The target is a transposase, or possibly a single domain of one. Its binding site is mostly helical, with a hydrophobic patch bordered by acidic and basic side chains.

Target sequence: MGFILDIFTLALYIPFLQVDEEEISRNAVHLKKYSWFQALLNDQTFRELIIYNQDVRRVIGRFKTDKLHHKRYNIRCERKLLQALRRAM

Starting design, a 90-residue minibinder: NSIIDKVLELADNVDELLEFLSSLILDMVIDEDMDEEVLDELIRIRRGAEAARGEKFKRIKAWARRELKKLQDNPLFIEALEELYEYYRQ

Predicted structure:
Amino acid sequence: MGFILDIFTLALYIPFLQVDEEEISRNAVHLKKYSWFQALLNDQTFRELIIYNQDVRRVIGRFKTDKLHHKRYNIRCERKLLQALRRAM
Amino acid sequence: NSIIDKVLELADNVDELLEFLSSLILDMVIDEDMDEEVLDELIRIRRGAEAARGEKFKRIKAWARRELKKLQDNPLFIEALEELYEYYRQ
């Protein structure tokens, strides 16, 4: 991977409830491993909501990356994302 | 006009530009044929634009255009841009 300059983000104080856009991408990298997430991506409507819809993206960004491999937490994340997708339709 | 220029014309401020870059990054992340070099460059470009918050948006956009043009020969990147443009054009 190439870096020219990646010293700082100016978002030094992100409020506790705000979602970092990089956190959304990081969680998506981990979520790709799970068949339920792949199934959502196979639905074209859900796929577009995941990529472009701010409310759906915010839900993904709030997932705790370190806990995604825990079975019960992962199931809860699936439910929360499905709820957000249904509301955004 | 290139697809890069068309997408950048949609952004009226740095927050919209960052949103577009974040969507491009996520599109690349979820793609099975992800190109790690493109993904890394998009992340760098987004971080650079965010760090430049406070500069005139016209200057931020001009810098982002030059950086994004370096990726213009990658078909996955171009496809992601076309998808984004079509989404917002509707």

All structures and binding outcomes here are predicted, and none is measured.

The target's patch includes I24, A28, L41, I50, I51 and Y52, flanked by acidic D20, E21 and E22 and basic K32, R47 and R57. The binder lays helix 2 across it, with helices 3 and 5 alongside. Each mutant is built on, and compared with, the working design, meaning the best one so far.

With D31→T, predicted binding is stronger. In the loop after helix 2, aspartate only grazes target K32, while threonine grazes target K32 and R47. Such faint contacts do not explain the gain. T31 joins the working design.

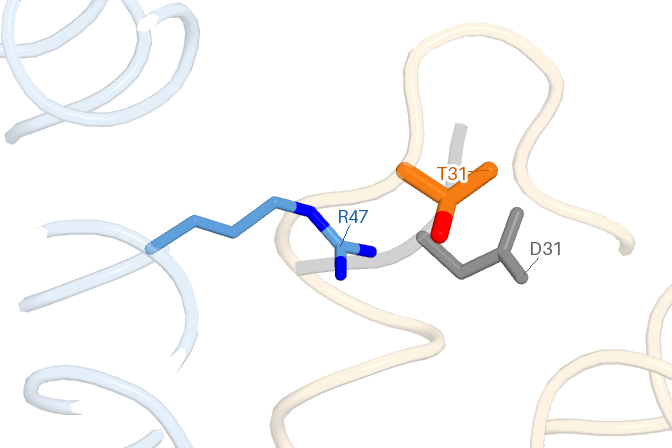
D31→T near target R47, with the old side chain gray, the new one orange and the target residue blue. Here and below, any dashes link polar atoms that lie close in one sampled model; the discussion ignores those that don't recur across predictions.

R47→G, in binder helix 3, brings a large predicted loss. The arginine's salt bridge to target E22 disappears and the binder shifts position. The lost charge need not be the cause, since glycine also removes side-chain bulk and tends to destabilize helices.

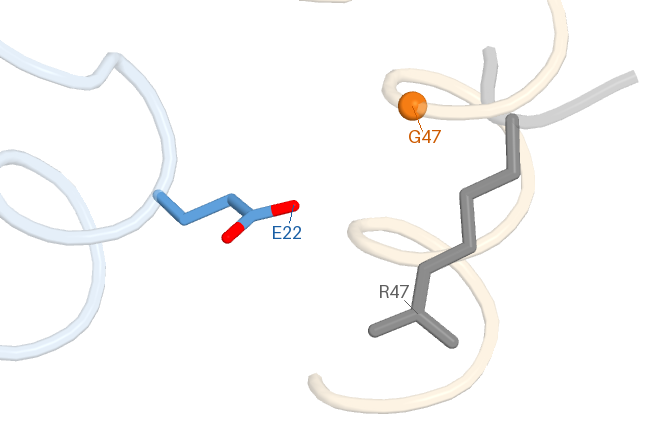
Binder R47→G beside target E22.

L26→M is predicted to bind much more tightly. From the middle of helix 2, both side chains meet target I50, I51 and R57, but methionine trades target I24 for A28. The binder resettles: its S23, I25 and V29 come to rest against target I51, E21 and S25 respectively, while its S22 eases off target E21. The flexible, unbranched methionine may let the whole helix seat better. M26 is kept.

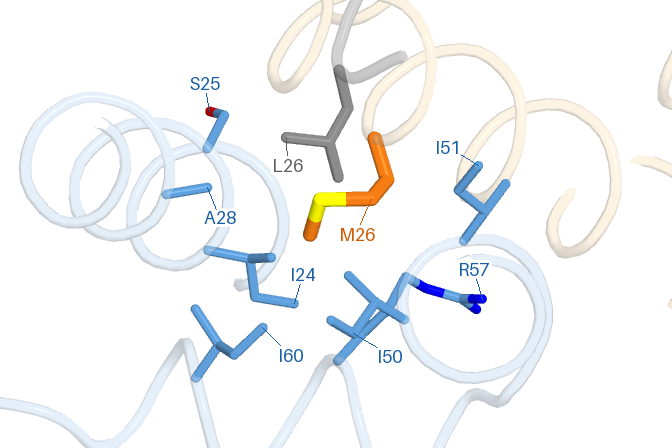
L26→M among target I24, S25, A28, I50, I51, R57 and I60.

M34→F leaves computed binding about level. Either side chain at this loop position leans on target V29, so the aromatic ring appears to add nothing. M34 stays.

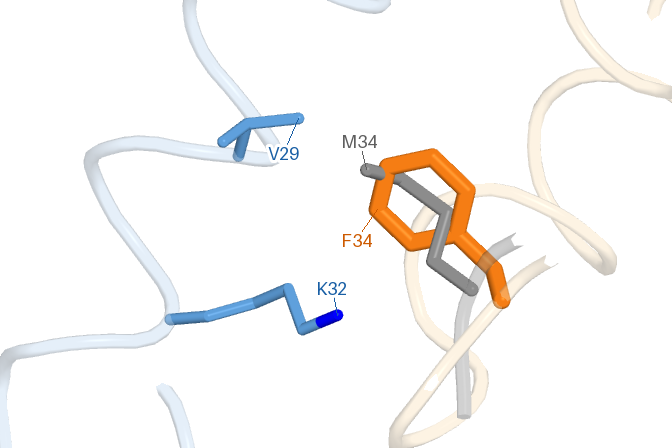
M34→F with target V29 and K32.

The mutant S23→F + A51→M underperforms in silico. On helix 2, phenylalanine still touches target I51 and Y52 and reaches R57, but cannot make serine's hydrogen bond to the I51 backbone. On helix 3, methionine brushes target Y13 and P15, where alanine has no lasting contact. The binder moves, bringing its I30 against target R47 but breaking its E19 salt bridge to target R57. Losing the serine is a plausible cause, though the substitutions are not tested apart.

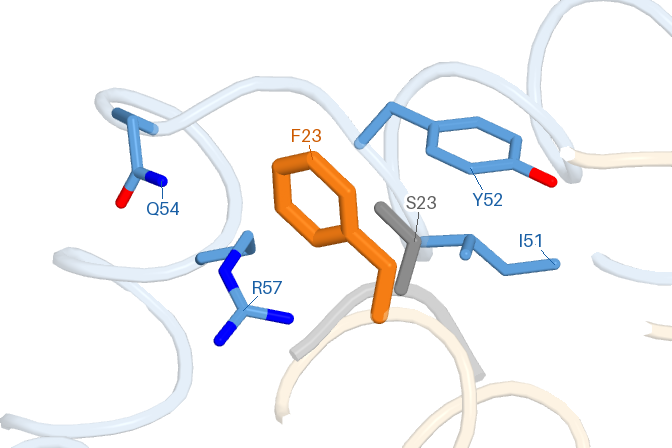
S23→F facing target I51, Y52, Q54 and R57.

Predicted binding is essentially unchanged by E19→N + A52→Y. Glutamate on helix 2 hydrogen-bonds to target Q54 and pairs with target R57, whereas asparagine offers just a hydrogen bond to R57. Binder position 52 stays out of the interface. A neutral polar partner for R57 may suffice, but neither substitution is kept.

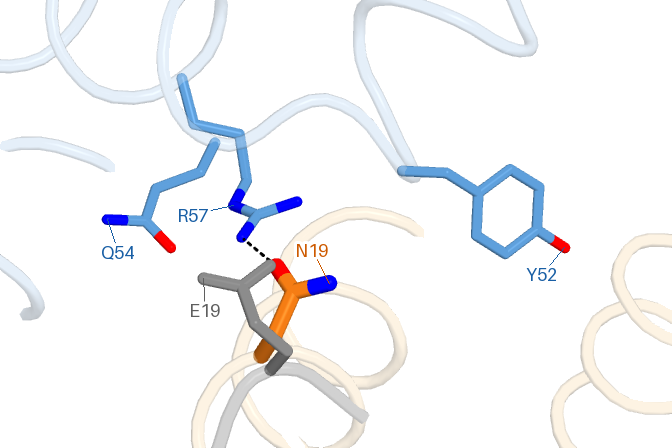
E19→N near target Y52, Q54 and R57.

Computed binding goes down sharply with D27→T. Aspartate on helix 2 forms a salt bridge with target R47 and lies against target I51, while threonine hardly reaches either. Binder E19, S23 and I25 also lose packing contacts, suggesting that the charge pair helps hold the helix in place.

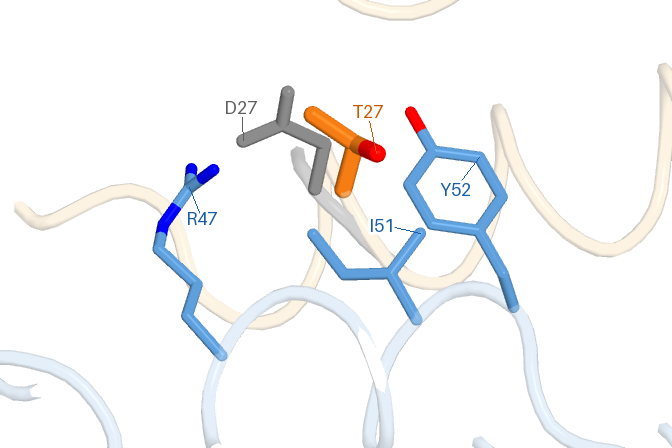
D27→T with target R47, I51 and Y52.

E19→R is predicted to bind far more weakly. Arginine gives up the salt bridge to target R57 and only skims target Q54, and binder M26 loses touch with R57 too. Given the tolerance for asparagine, repulsion between the arginines or the extra bulk is a likelier cause than the missing acid alone.

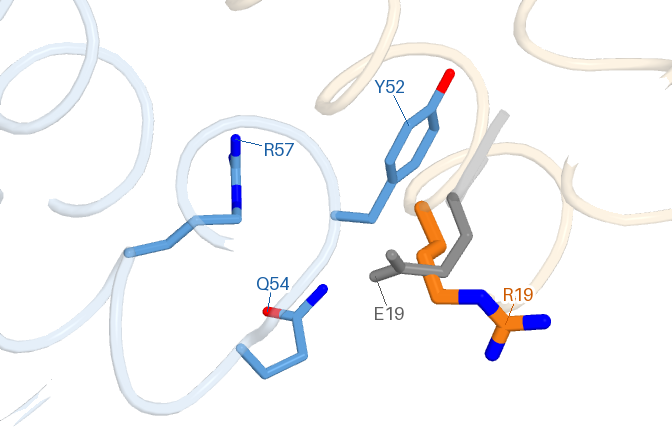
E19→R near target Y52, Q54 and R57.

V29→A + T31→S yields a predicted gain. Near the end of helix 2, alanine gives up valine's contacts with target A28 and V29 but still meets target S25. Both binder positions retain their backbone hydrogen bonds to target K32. Binder I30 now reaches target F37, and binder R47 settles against target E22. Smaller side chains may allow a closer fit, although neither can be credited alone. Both enter the working design.

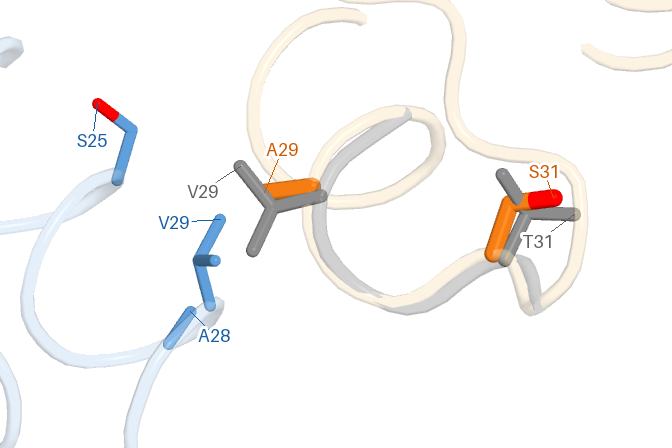
V29→A + T31→S, shown with target S25, A28 and V29.

Binder R47→M performs about the same in silico. Methionine makes no lasting target contact, forfeiting the salt bridges to target D20 and E22. These look dispensable here, so the earlier loss with glycine may reflect a less stable helix. Arginine stays.

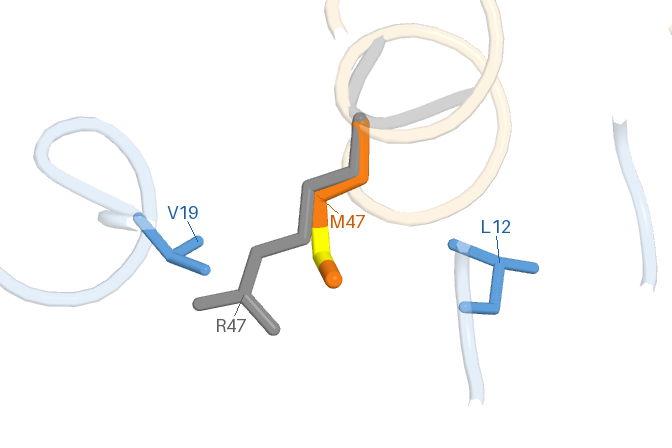
Binder R47→M with target L12 and V19, the old binder overlaid on the new pose.

For M26→K, predicted binding is far weaker. The complex cannot be modelled reliably, so lysine's contacts are unknown. Methionine nestles among target A28, I50 and I51, next to R57, and burying a positive charge there is probably costly.

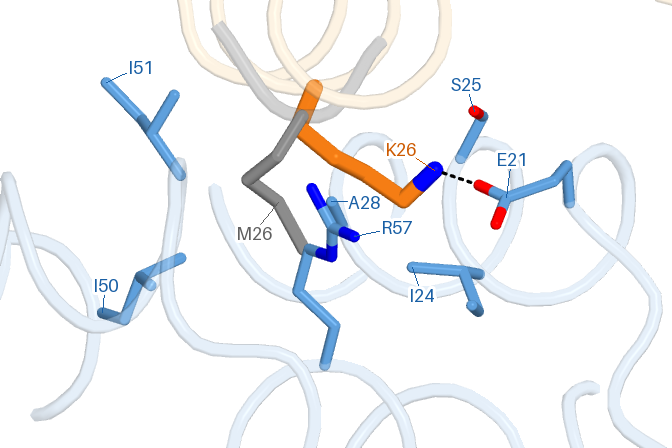
M26→K with target E21, I24, S25, A28, I50, I51 and R57.

Computed binding goes down with S22→G + L39→V. On helix 2, serine's hydrogen bond to target E21 gives way to a backbone hydrogen bond with target R57. On helix 3, valine loses leucine's contact with target S25. The binder shifts, losing the E19 salt bridge and M26 packing at target R57, along with the I30 contact at target F37. Glycine may loosen helix 2, but either substitution could contribute.

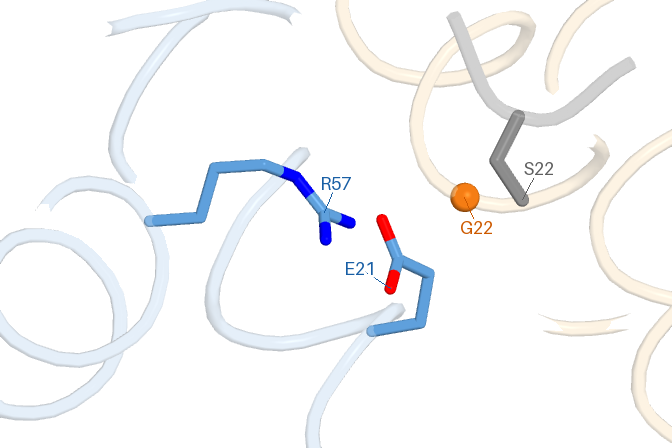
S22→G with target E21 and R57.

L39→S + E83→S makes little difference to predicted binding. Serine 39 retains only a trace of leucine's contact with target S25. On helix 5, position 83 exchanges a salt bridge to target R47 for a backbone hydrogen bond with target Y52. Neither original side chain seems essential, which points tentatively to glycine in the previous mutant. The working design stands.

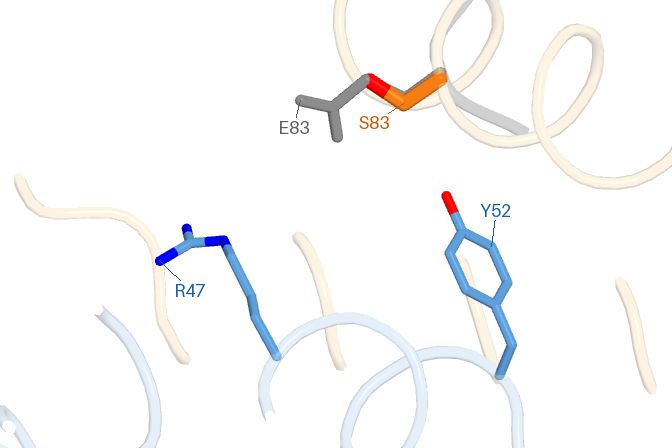
E83→S near target R47 and Y52.

I60→W underperforms in silico. Neither residue at this helix 4 position engages the target consistently, although binder R47 loses its packing against target E22. The contacts offer little explanation, but the large ring may disturb the binder's own fold.

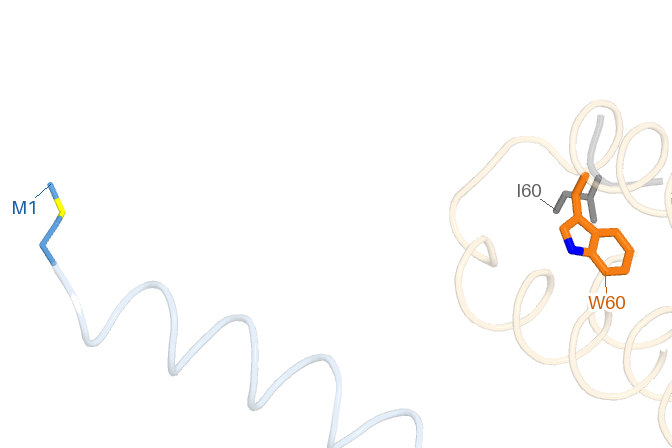
I60→W with target M1.

A large predicted loss follows S23→L + Y87→Q. Leucine touches only target Y52, giving up serine's hydrogen bonds to target R57 and the I51 backbone. On helix 5, glutamine keeps tyrosine's contact with target Y52 but not with E48. The binder shifts, and its E19 and D27 lose their salt bridges to target R57 and R47. As with phenylalanine, a bulky nonpolar residue seems to fit poorly at 23, though Y87→Q may share the responsibility.

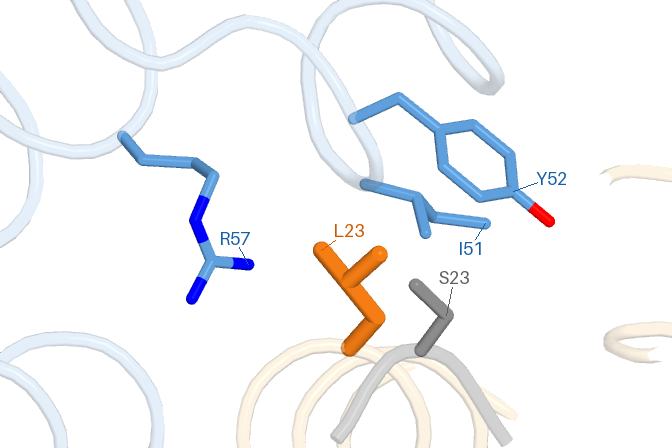
S23→L facing target I51, Y52 and R57.

With binder R47→K + W63→F, computed binding holds steady. Lysine preserves the packing and salt bridge with target E22 but lets go of target D20, consistent with a tolerant position. Neither aromatic residue at 63, in helix 4, has a stable target contact. The pair is not adopted.

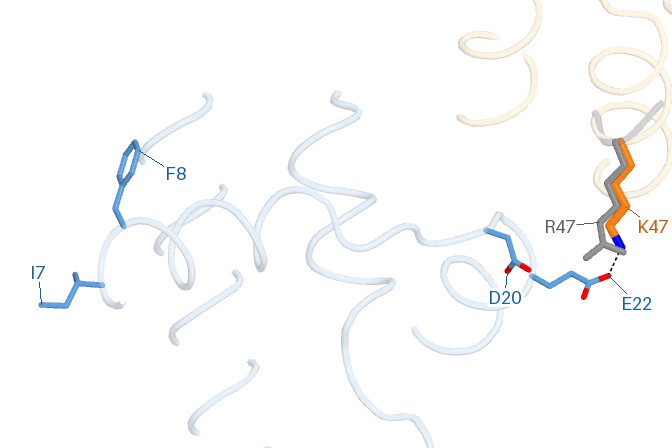
Binder R47→K with target I7, F8, D20 and E22.

K58→E gives no clear predicted gain or loss. This helix 4 position lies outside the interface with either charge, which probably explains the tolerance. Binder R47 moves its packing from target E22 to A11 and Q18 without evident benefit, and K58 stays.

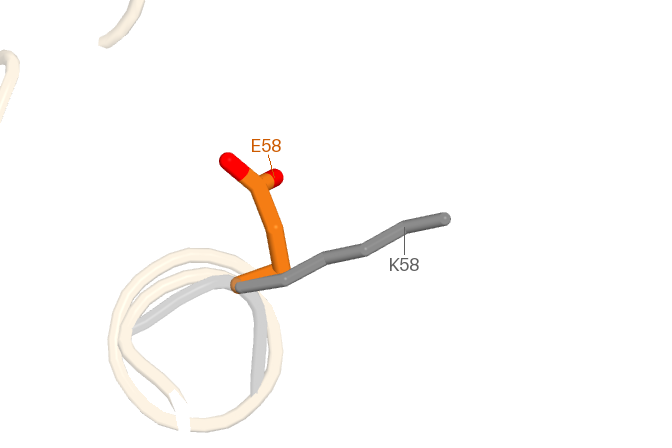
K58→E with the old binder overlaid on the new pose and no target residue near enough to draw.

The best design of the series carries L26→M + V29→A + D31→S relative to the start. It is predicted to bind much more tightly, and its interface is modelled with confidence.

Its sequence: NSIIDKVLELADNVDELLEFLSSLIMDMAISEDMDEEVLDELIRIRRGAEAARGEKFKRIKAWARRELKKLQDNPLFIEALEELYEYYRQ

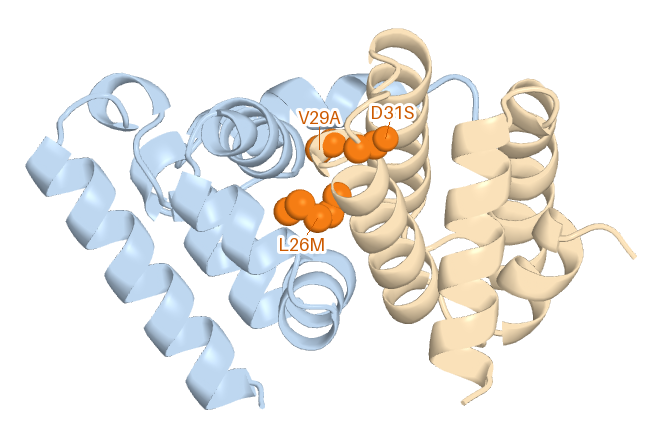
The final complex, with the target pale blue, the binder pale orange and side chains that differ from the start as orange spheres.

The predictions favor a binder whose helix 2 carries the interface. At its center they favor flexible, nonpolar M26 against target A28, I50 and I51, and acidic D27 paired with target R47. Position 23 appears to need a small hydrogen-bonding residue that can reach the target's I51 backbone, and position 19 an acidic or neutral polar partner for target R57. Small residues at binder 29 and 31 are favored as a pair, with backbone hydrogen bonds to target K32. Binder I30 covers target F37, L41 and I51, while binder L84, Y87 and Y88 gather around target Y52, though none of these is tested alone.

Binder positions 34, 39, 47, 58, 63 and 83 tolerate at least some change. The predictions argue against positive charge at 19 or 26, threonine in place of the acid at 27, glycine at 47 and tryptophan at 60. Less certainly, because the evidence comes from paired substitutions, they also disfavor glycine at 22 and bulky hydrophobic residues at 23.